Q: The target is a BlaI/MecI/CopY family transcriptional regulator from Oscillospiraceae, possibly just one domain. The binder is an antibody Fv with heavy (HC) and light (LC) chains, each numbered sequentially.

Target: MPEQYFTFSKKEQELMELFWDAGTPLARGEILERAANRKTSWKPNSVHILVNSLMEKGALEVAGYYLSSRKLGRTFQPTLTLQDYRLMQVKHAVILAVEAGVSAKEIKAAVDEGLK

Starting binder: VH: EVQLQQSGPELVQPGASVKISCKTSGYTFTLYSMHWVKQSHGKSLEWIGGIIAQTREASYKQSFKDKATLTVDKSSSTAYMELNSLTSEDSAVYYCATENLKYWGQGTLVTVSA VL: DILLTQSPAILSVSPGERVSFSCRASQSVKSDLHWFQQRINGSPRLLIEYTDSLQSGIPSRFSGSGSGTDFTLTINSVESEDIADYYCQQSEDFPDTFGSGTKLEIK

Here is the predicted structure of the unmutated complex.
Amino acid sequence: MPEQYFTFSKKEQELMELFWDAGTPLARGEILERAANRKTSWKPNSVHILVNSLMEKGALEVAGYYLSSRKLGRTFQPTLTLQDYRLMQVKHAVILAVEAGVSAKEIKAAVDEGLK
Amino acid sequence: EVQLQQSGPELVQPGASVKISCKTSGYTFTLYSMHWVKQSHGKSLEWIGGIIAQTREASYKQSFKDKATLTVDKSSSTAYMELNSLTSEDSAVYYCATENLKYWGQGTLVTVSA
Amino acid sequence: DILLTQSPAILSVSPGERVSFSCRASQSVKSDLHWFQQRINGSPRLLIEYTDSLQSGIPSRFSGSGSGTDFTLTINSVESEDIADYYCQQSEDFPDTFGSGTKLEIK
């Protein structure tokens, strides 16, 4: 079976980066607090839509629960690291290049150039 | 498909206890909280409390702390609410609902006879 | 606990009319305000989550707006199937609380 690879919208990518920067499970309120200190393209009211979309894609998962005197709800975390995501992007770019007729030699040369 | 099936109606005497079940299917029971809501005849909805199925930790509205006890059975994916020391004020329809009140049971009528 | 006050208690309108339901919170609930429909003998049904997010399967004639303490549910063109009680609910502060409800009647 092919490895899972993700296609994120701009808003979804911004949310995943927020999670990777945090490095810990976050509840909705924590997401909103962190987002307030960033320039994001999405509105606070839409964060639940983005979380649900990323969970449906398999990029976020429920990590546990947040229970406090103020809120009761779920915490979330990425299913993959930033490194895993970047490697997925490299693999996908190679697949697209092959489909466009780029030779294996040309692809390897490009990778070698990128590693400099 | 998510389903919440509650136990049937109860007719009980003042001072008795009742235990309402809420059997769930169609989702991973332990990943979400379960909530209970009271609706007296002709009145609004009142949140009673919620329970985290994974940890069994429950939180209650203050007015229900001495009235209601929430439990879960993970192996059967079933949530329970026990109401004690029943009075006529406890006559109502009681609902279970999933986290964020997304999916609701059909309701359980409790009638406390005089 | 956050008090949610719904007004009016009863709305009576003709089919096809636009109707708005008001919910006012005793303190800011930010955007954490949700709307439910309850038909006679039915369980509550989530219509709108987080002020304006329409749930899947809910007709597009339903919409929500507001922020902070003042929120509105709107039905653009009322249909006979919309006869029900409507409740707001907040999840910003523990414990969750519901509004008093507004009954929609069709003339």
């Amino acid at each position: 079976m092919p490895e899972q690879y993700f296609t994120f919208s701009k808003k979804e990518q911004e949310l995943m980066e927020l999670f990777w920067d945090a490095g810990t499970p976050l509840a909705r309120g924590e997401i909103l607090e962190r987002a307030a200190n960033r320039k994001t393209s999405w509105k606070p009211n839409s964060v639940h839509i983005l979380v649900n979309s990323l969970m449906e894609k398999g990029a976020l998962e429920v990590a546990g629960y947040y229970l406090s005197s103020r809120k009761l709800g779920r915490t979330f975390q990425p299913t993959l690291t930033l490194q895993d995501y970047r490697l997925m992007q490299v693999k996908h770019a190679v697949i697209l290049a092959v489909e466009a007729g780029v030779s294996a030699k040309e692809i390897k040369a490009a990778v070698d150039e990128g590693l400099k | 498909e998510v389903q919440l099936q509650q136990s049937g109606p109860e007719l009980v005497q003042p001072g008795a206890s009742v235990k309402i079940s809420c059997k769930t299917s169609g989702y991973t029971f332990t990943l979400y909280s379960m909530h209970w809501v009271k609706q007296s005849h002709g009145k609004s909805l009142e949140w009673i409390g919620g329970i985290i199925a994974q940890t069994r930790e429950a939180s209650y509205k203050q007015s229900f702390k001495d009235k209601a006890t929430l439990t879960v059975d993970k192996s059967s994916s079933t949530a329970y609410m026990e109401l004690n020391s029943l009075t006529s004020e406890d006559s109502a329809v009681y609902y279970c609902a999933t986290e964020n009140l997304k999916y609701w049971g059909q309701g359980t009528l409790v009638t406390v006879s005089a | 606990d956050i008090l949610l006050t719904q007004s009016p208690a009863i709305l009576s309108v003709s089919p096809g009319e636009r109707v708005s339901f008001s919910c006012r919170a005793s303190q800011s609930v930010k955007s954490d305000l949700h709307w439910f429909q309850q038909r006679i003998n039915g369980s509550p049904r989530l219509l709108i989550e987080y002020t304006d997010s329409l749930q899947s399967g809910i007709p597009s004639r339903f919409s929500g707006s507001g922020s902070g303490t003042d929120f509105t549910l709107t039905i653009n063109s009322v249909e006979s199937e919309d006869i029900a009680d409507y409740y707001c609910q907040q999840s910003e502060d523990f414990p969750d609380t519901f509004g008093s409800g507004t009954k929609l009647e069709i003339k």

What is the site?

A: It spans target helices bearing Arg28, Asn45 and His48, strands bearing Tyr65, Leu67, Leu72 and Arg74, and a loop containing Arg70 and Lys71. Every structure and effect on binding here is computed rather than measured. Each candidate is compared with the best design so far, the reference.

Q: What comes of LC aspartate 32 to glutamate with serine 53 to glutamate?

A: The pair is predicted to diminish binding. In the reference, LC Asp32 in CDR-L1 forms a salt bridge with target Arg28, and LC Ser53 in CDR-L2 hydrogen-bonds to target His48. The candidate has no reliable pose, so neither mutation can be singled out.

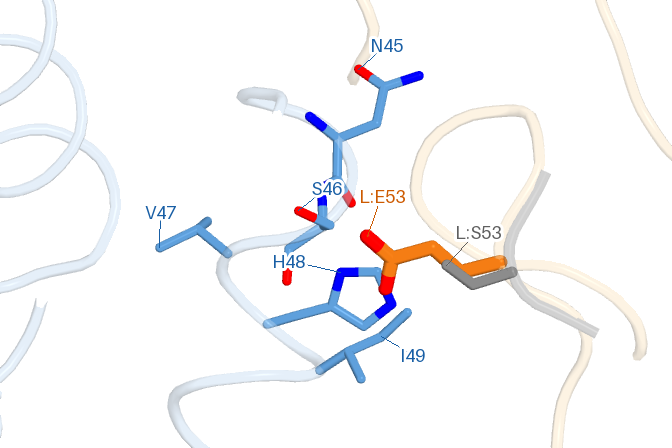
LC serine 53 to glutamate on the reference pose near target His48, with the old side chain gray, the new orange and the target blue. The close-ups each come from a single predicted structure, whose polar contacts are dashed; only those that persist from model to model count as bonds in the text.

Q: And HC threonine 30 to aspartate with LC aspartate 93 to phenylalanine?

A: This is expected to reduce affinity. The original residues only graze target Tyr65 and Arg70, respectively, and the new placement is uncertain, so contacts explain little.

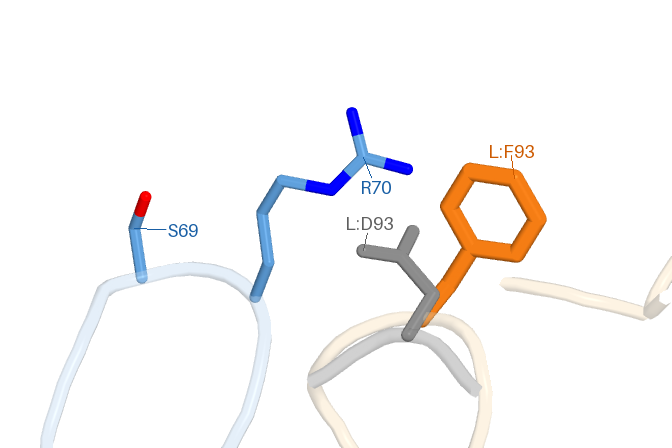
LC aspartate 93 to phenylalanine on the reference pose, near target Ser69 and Arg70.

Q: What about LC aspartate 32 to threonine with serine 53 to arginine?

A: Predicted binding is essentially unchanged. The bonds to target Arg28 and His48 disappear, but the binder sits differently, which may compensate.

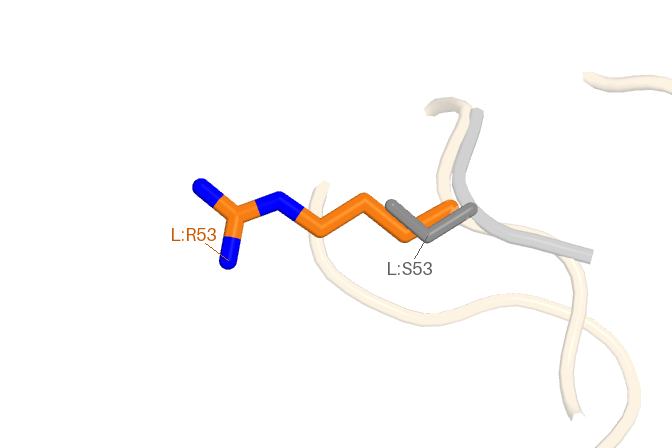
LC serine 53 to arginine, with the reference overlaid on the new pose.

Q: How about HC tyrosine 32 to methionine, isoleucine 52 to valine, serine 59 to aspartate and glutamate 99 to alanine?

A: Together they are predicted to destabilize the complex. Originally, HC Tyr32 and Glu99 meet target Arg74, the latter through a salt bridge, while HC Ile52 and Ser59 lie against target Leu67. Disturbing these may be costly, but no dependable pose shows it.

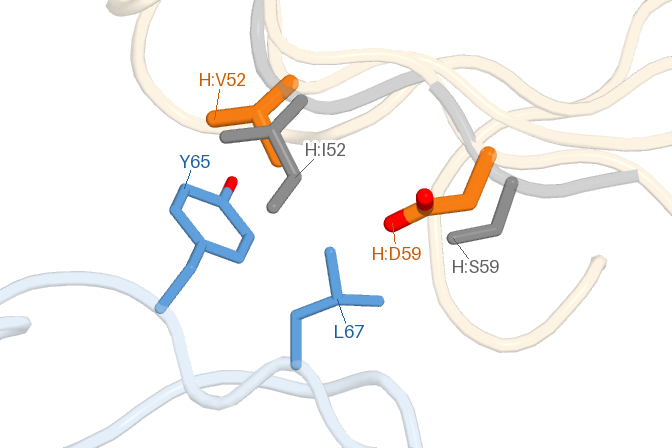
HC isoleucine 52 to valine and serine 59 to aspartate on the reference pose, near target Tyr65 and Leu67.

Q: And LC phenylalanine 94 to leucine?

A: It is predicted to boost binding and enters the reference. This CDR-L3 residue keeps its backbone hydrogen bond to target Arg70, while its packing shifts from target Ser69 and Arg70 to Arg70 and Lys71. A smaller, branched hydrophobe may fit this loop better.

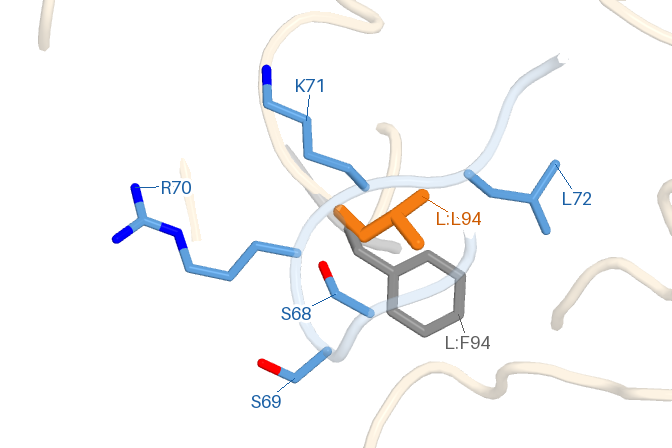
LC phenylalanine 94 to leucine beside target Ser69, Arg70 and Lys71.

Q: What does LC serine 53 to arginine do alone?

A: Expected affinity is sharply reduced. The hydrogen bond to target His48 goes, the pose changes, and arginine finds no lasting partner. Its earlier neutral showing suggests that context matters.

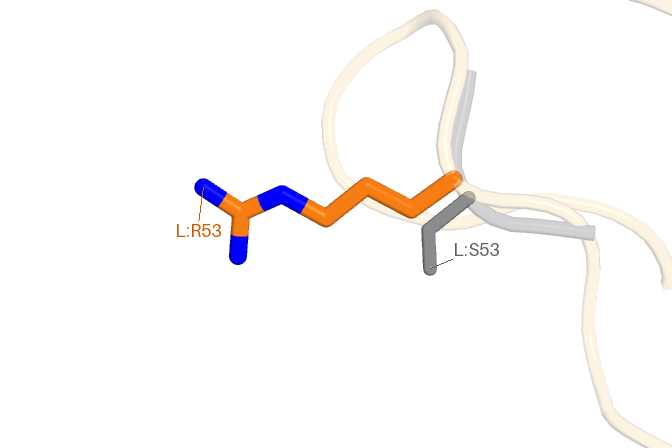
LC serine 53 to arginine, with the reference superposed on the candidate's pose.

Q: What about HC serine 33 to lysine, glutamate 57 to aspartate and alanine 58 to proline, with LC serine 53 to tyrosine?

A: These are predicted to destabilize the complex greatly. They replace HC Glu57, which rests on target Leu67, and the serine bonded to target His48. Without a trustworthy pose, the cause stays open.

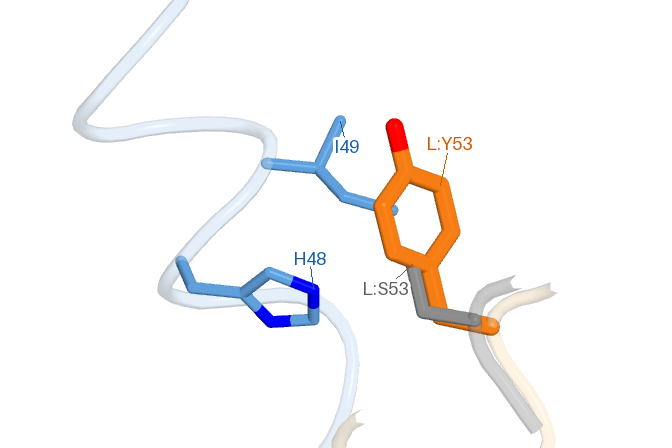
LC serine 53 to tyrosine on the reference pose, near target His48 and Ile49.

Q: And HC glutamine 54 to tyrosine with LC aspartate 32 to glutamate?

A: The pair is expected to enhance affinity, and both carry forward. HC Tyr54 in CDR-H2 lies against target Tyr65, which glutamine hardly reached, and LC Glu32 preserves the salt bridge to target Arg28. The added aromatic contact may help, though neighboring contacts also rearrange and neither mutation is isolated.

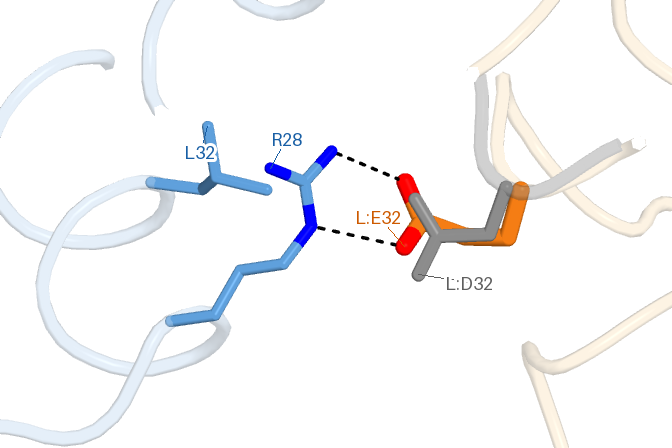
LC aspartate 32 to glutamate beside target Arg28 and Leu32.

Q: How about HC leucine 31 to histidine, histidine 35 to isoleucine and alanine 58 to lysine, with LC tyrosine 50 to glutamine?

A: Predicted binding diminishes steeply. In the reference, HC Leu31 touches target Val62, and LC Tyr50 covers target Arg28 and His48. More polar replacements might sacrifice that packing, but their placement is unresolved.

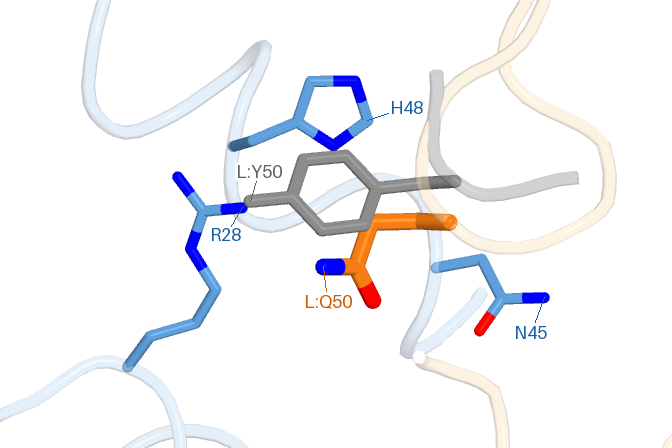
LC tyrosine 50 to glutamine near target Arg28, Asn45 and His48.

Q: What of HC tyrosine 54 to glutamate and arginine 56 to glycine, with LC glutamate 32 to aspartate and leucine 94 to phenylalanine?

A: This is expected to reduce affinity greatly. It removes the ring lying on target Tyr65 and reverses both retained LC mutations, plausibly undoing earlier gains, although no clear pose emerges.

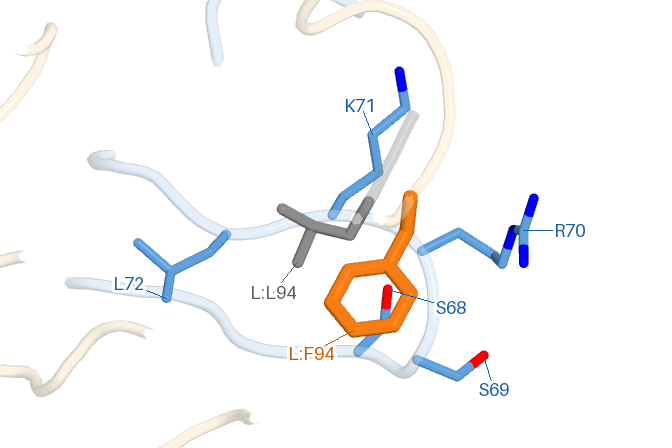
LC leucine 94 to phenylalanine on the reference pose, near target Arg70 and Lys71.

Q: And HC serine 33 to aspartate, with LC serine 31 to phenylalanine, threonine 51 to alanine and aspartate 96 to tryptophan?

A: The set is predicted to stabilize the complex, and all four join the reference. HC Asp33 and LC Leu94 now press against target Leu72, while LC Phe31 trades a hydrogen bond to target Asn45 for packing. LC Ala51 and Trp96 make no persistent target contact. The extra packing may outweigh a lost salt bridge between HC Glu99 and target Arg74.

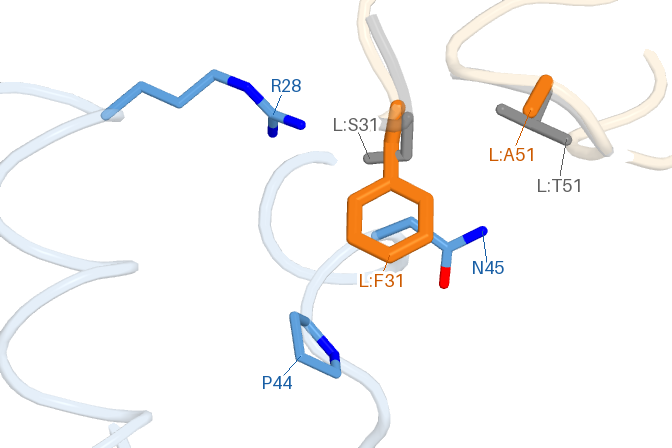
LC serine 31 to phenylalanine and threonine 51 to alanine near target Arg28, Pro44 and Asn45.

Q: What about HC serine 59 to proline with LC serine 53 to leucine?

A: Expected affinity holds about level, so the reference stands. HC Pro59 still meets target Leu67, and LC Leu53 swaps the bond to target His48 for packing against Asn45 and Ser46. LC Glu49 now hydrogen-bonds to that histidine, perhaps compensating.

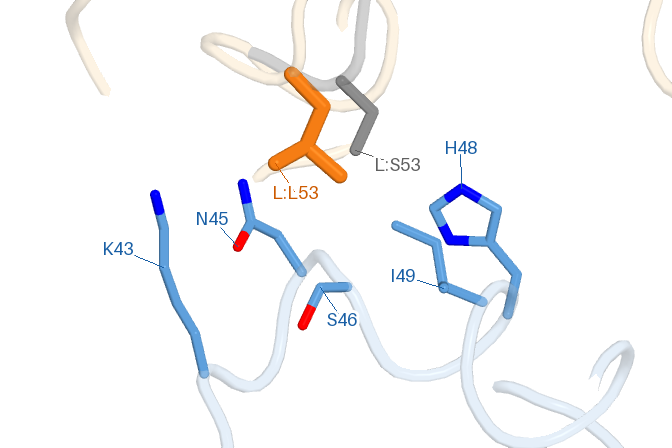
LC serine 53 to leucine near target Asn45, Ser46 and His48.

Q: And HC threonine 30 to histidine with tyrosine 32 to leucine?

A: These CDR-H1 mutations are predicted to diminish binding. Position 30 loses a backbone hydrogen bond to target Tyr65, and position 32 leaves target Arg74, whose flat charged group may prefer an aromatic neighbor. HC Tyr54 also slips off target Tyr65.

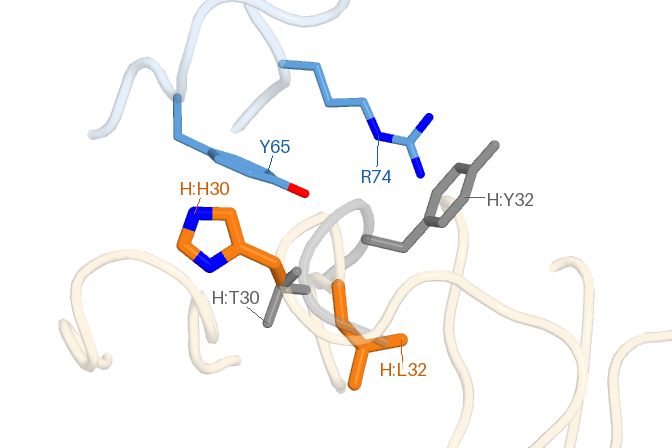
HC threonine 30 to histidine and tyrosine 32 to leucine near target Tyr65 and Arg74.

Q: How about HC aspartate 33 to tyrosine with LC leucine 94 to aspartate?

A: A large destabilization of the complex is predicted. Both reference residues contact target Leu72, where extra bulk or a lost hydrophobe could spoil the fit, but the new pose is too uncertain to tell.

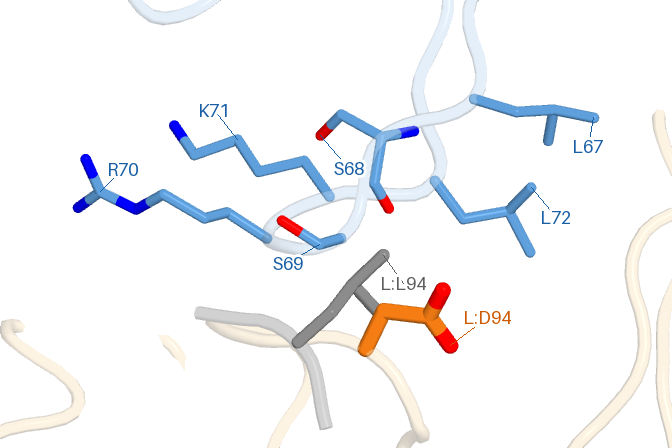
LC leucine 94 to aspartate near target Arg70, Lys71 and Leu72.

Q: And LC glutamate 32 to lysine with serine 53 to lysine?

A: They are expected to reduce affinity severely. The acid paired with target Arg28 becomes positive, as does the serine bonded to target His48. Repulsion is plausible, though no reliable pose confirms it.

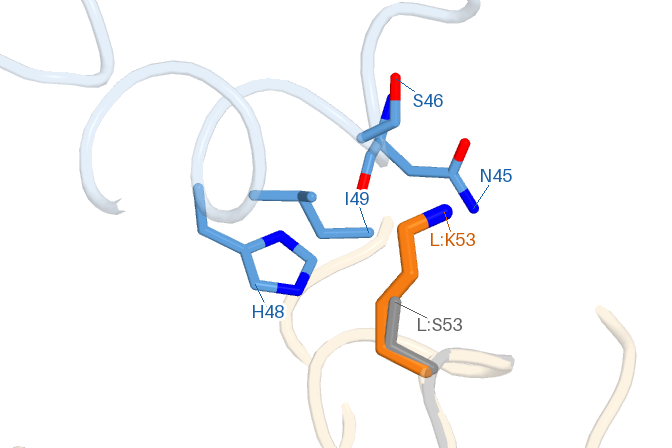
LC serine 53 to lysine on the reference pose, near target Asn45 and His48.

Q: What of HC threonine 30 to isoleucine, tyrosine 54 to asparagine and asparagine 100 to arginine, with LC valine 29 to isoleucine?

A: The combination is predicted to diminish binding. HC positions 30 and 54 both lose target Tyr65. HC Arg100 in CDR-H3 gains a hydrogen bond to the backbone of target Leu72 but approaches target Arg74, which may repel it. LC position 29 stays off the interface.

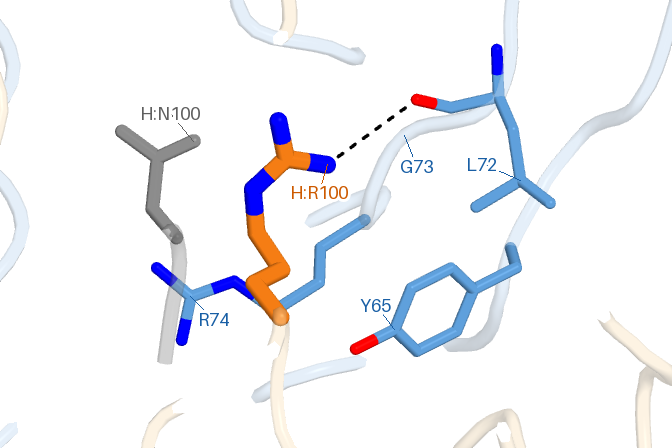
HC asparagine 100 to arginine near target Leu72 and Arg74.

Q: And LC tyrosine 50 to leucine?

A: It is predicted to destabilize the complex strongly. Tyrosine spans target Arg28 and His48, whereas leucine touches target Asn45 and His48 but misses the arginine. The broad ring seems better suited to covering both.

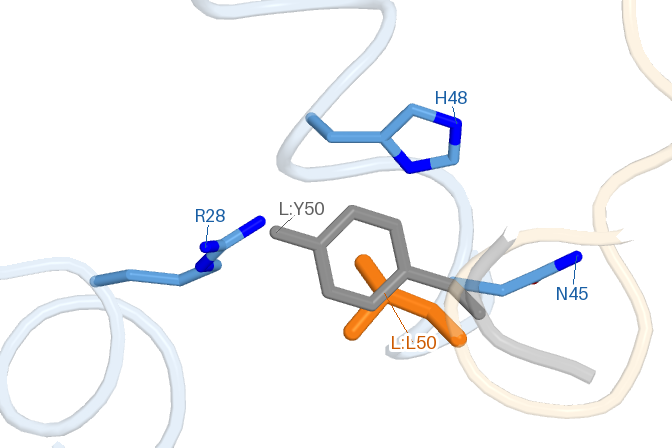
LC tyrosine 50 to leucine beside target Arg28, Asn45 and His48.

Q: Which design is best overall?

A: It carries HC Asp33 and Tyr54 with LC Phe31, Glu32, Ala51, Leu94 and Trp96. These are expected to enhance affinity greatly over the start, and the modelled interface is moderately confident.

Final binder: VH: EVQLQQSGPELVQPGASVKISCKTSGYTFTLYDMHWVKQSHGKSLEWIGGIIAYTREASYKQSFKDKATLTVDKSSSTAYMELNSLTSEDSAVYYCATENLKYWGQGTLVTVSA VL: DILLTQSPAILSVSPGERVSFSCRASQSVKFELHWFQQRINGSPRLLIEYADSLQSGIPSRFSGSGSGTDFTLTINSVESEDIADYYCQQSEDLPWTFGSGTKLEIK

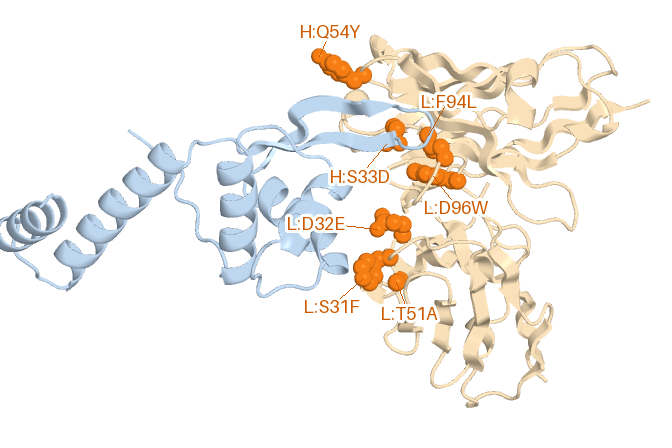
The final complex, with the target pale blue, the binder pale orange and mutated side chains as orange spheres.

Q: What does this target want from a binder?

A: The predictions most clearly favor tyrosine at LC 50, against target Arg28 and His48, and leucine at LC 94, against the Arg70 loop. Combined mutations suggest an acid at LC 32 for target Arg28, aromatics at HC 32 and 54 for target Arg74 and Tyr65, and close packing around target Leu72. Serine suits LC 53, and leucine appears tolerable. The predictions argue against losing those rings and, in this pose, against positive charge at LC 32, LC 53 or near target Arg74.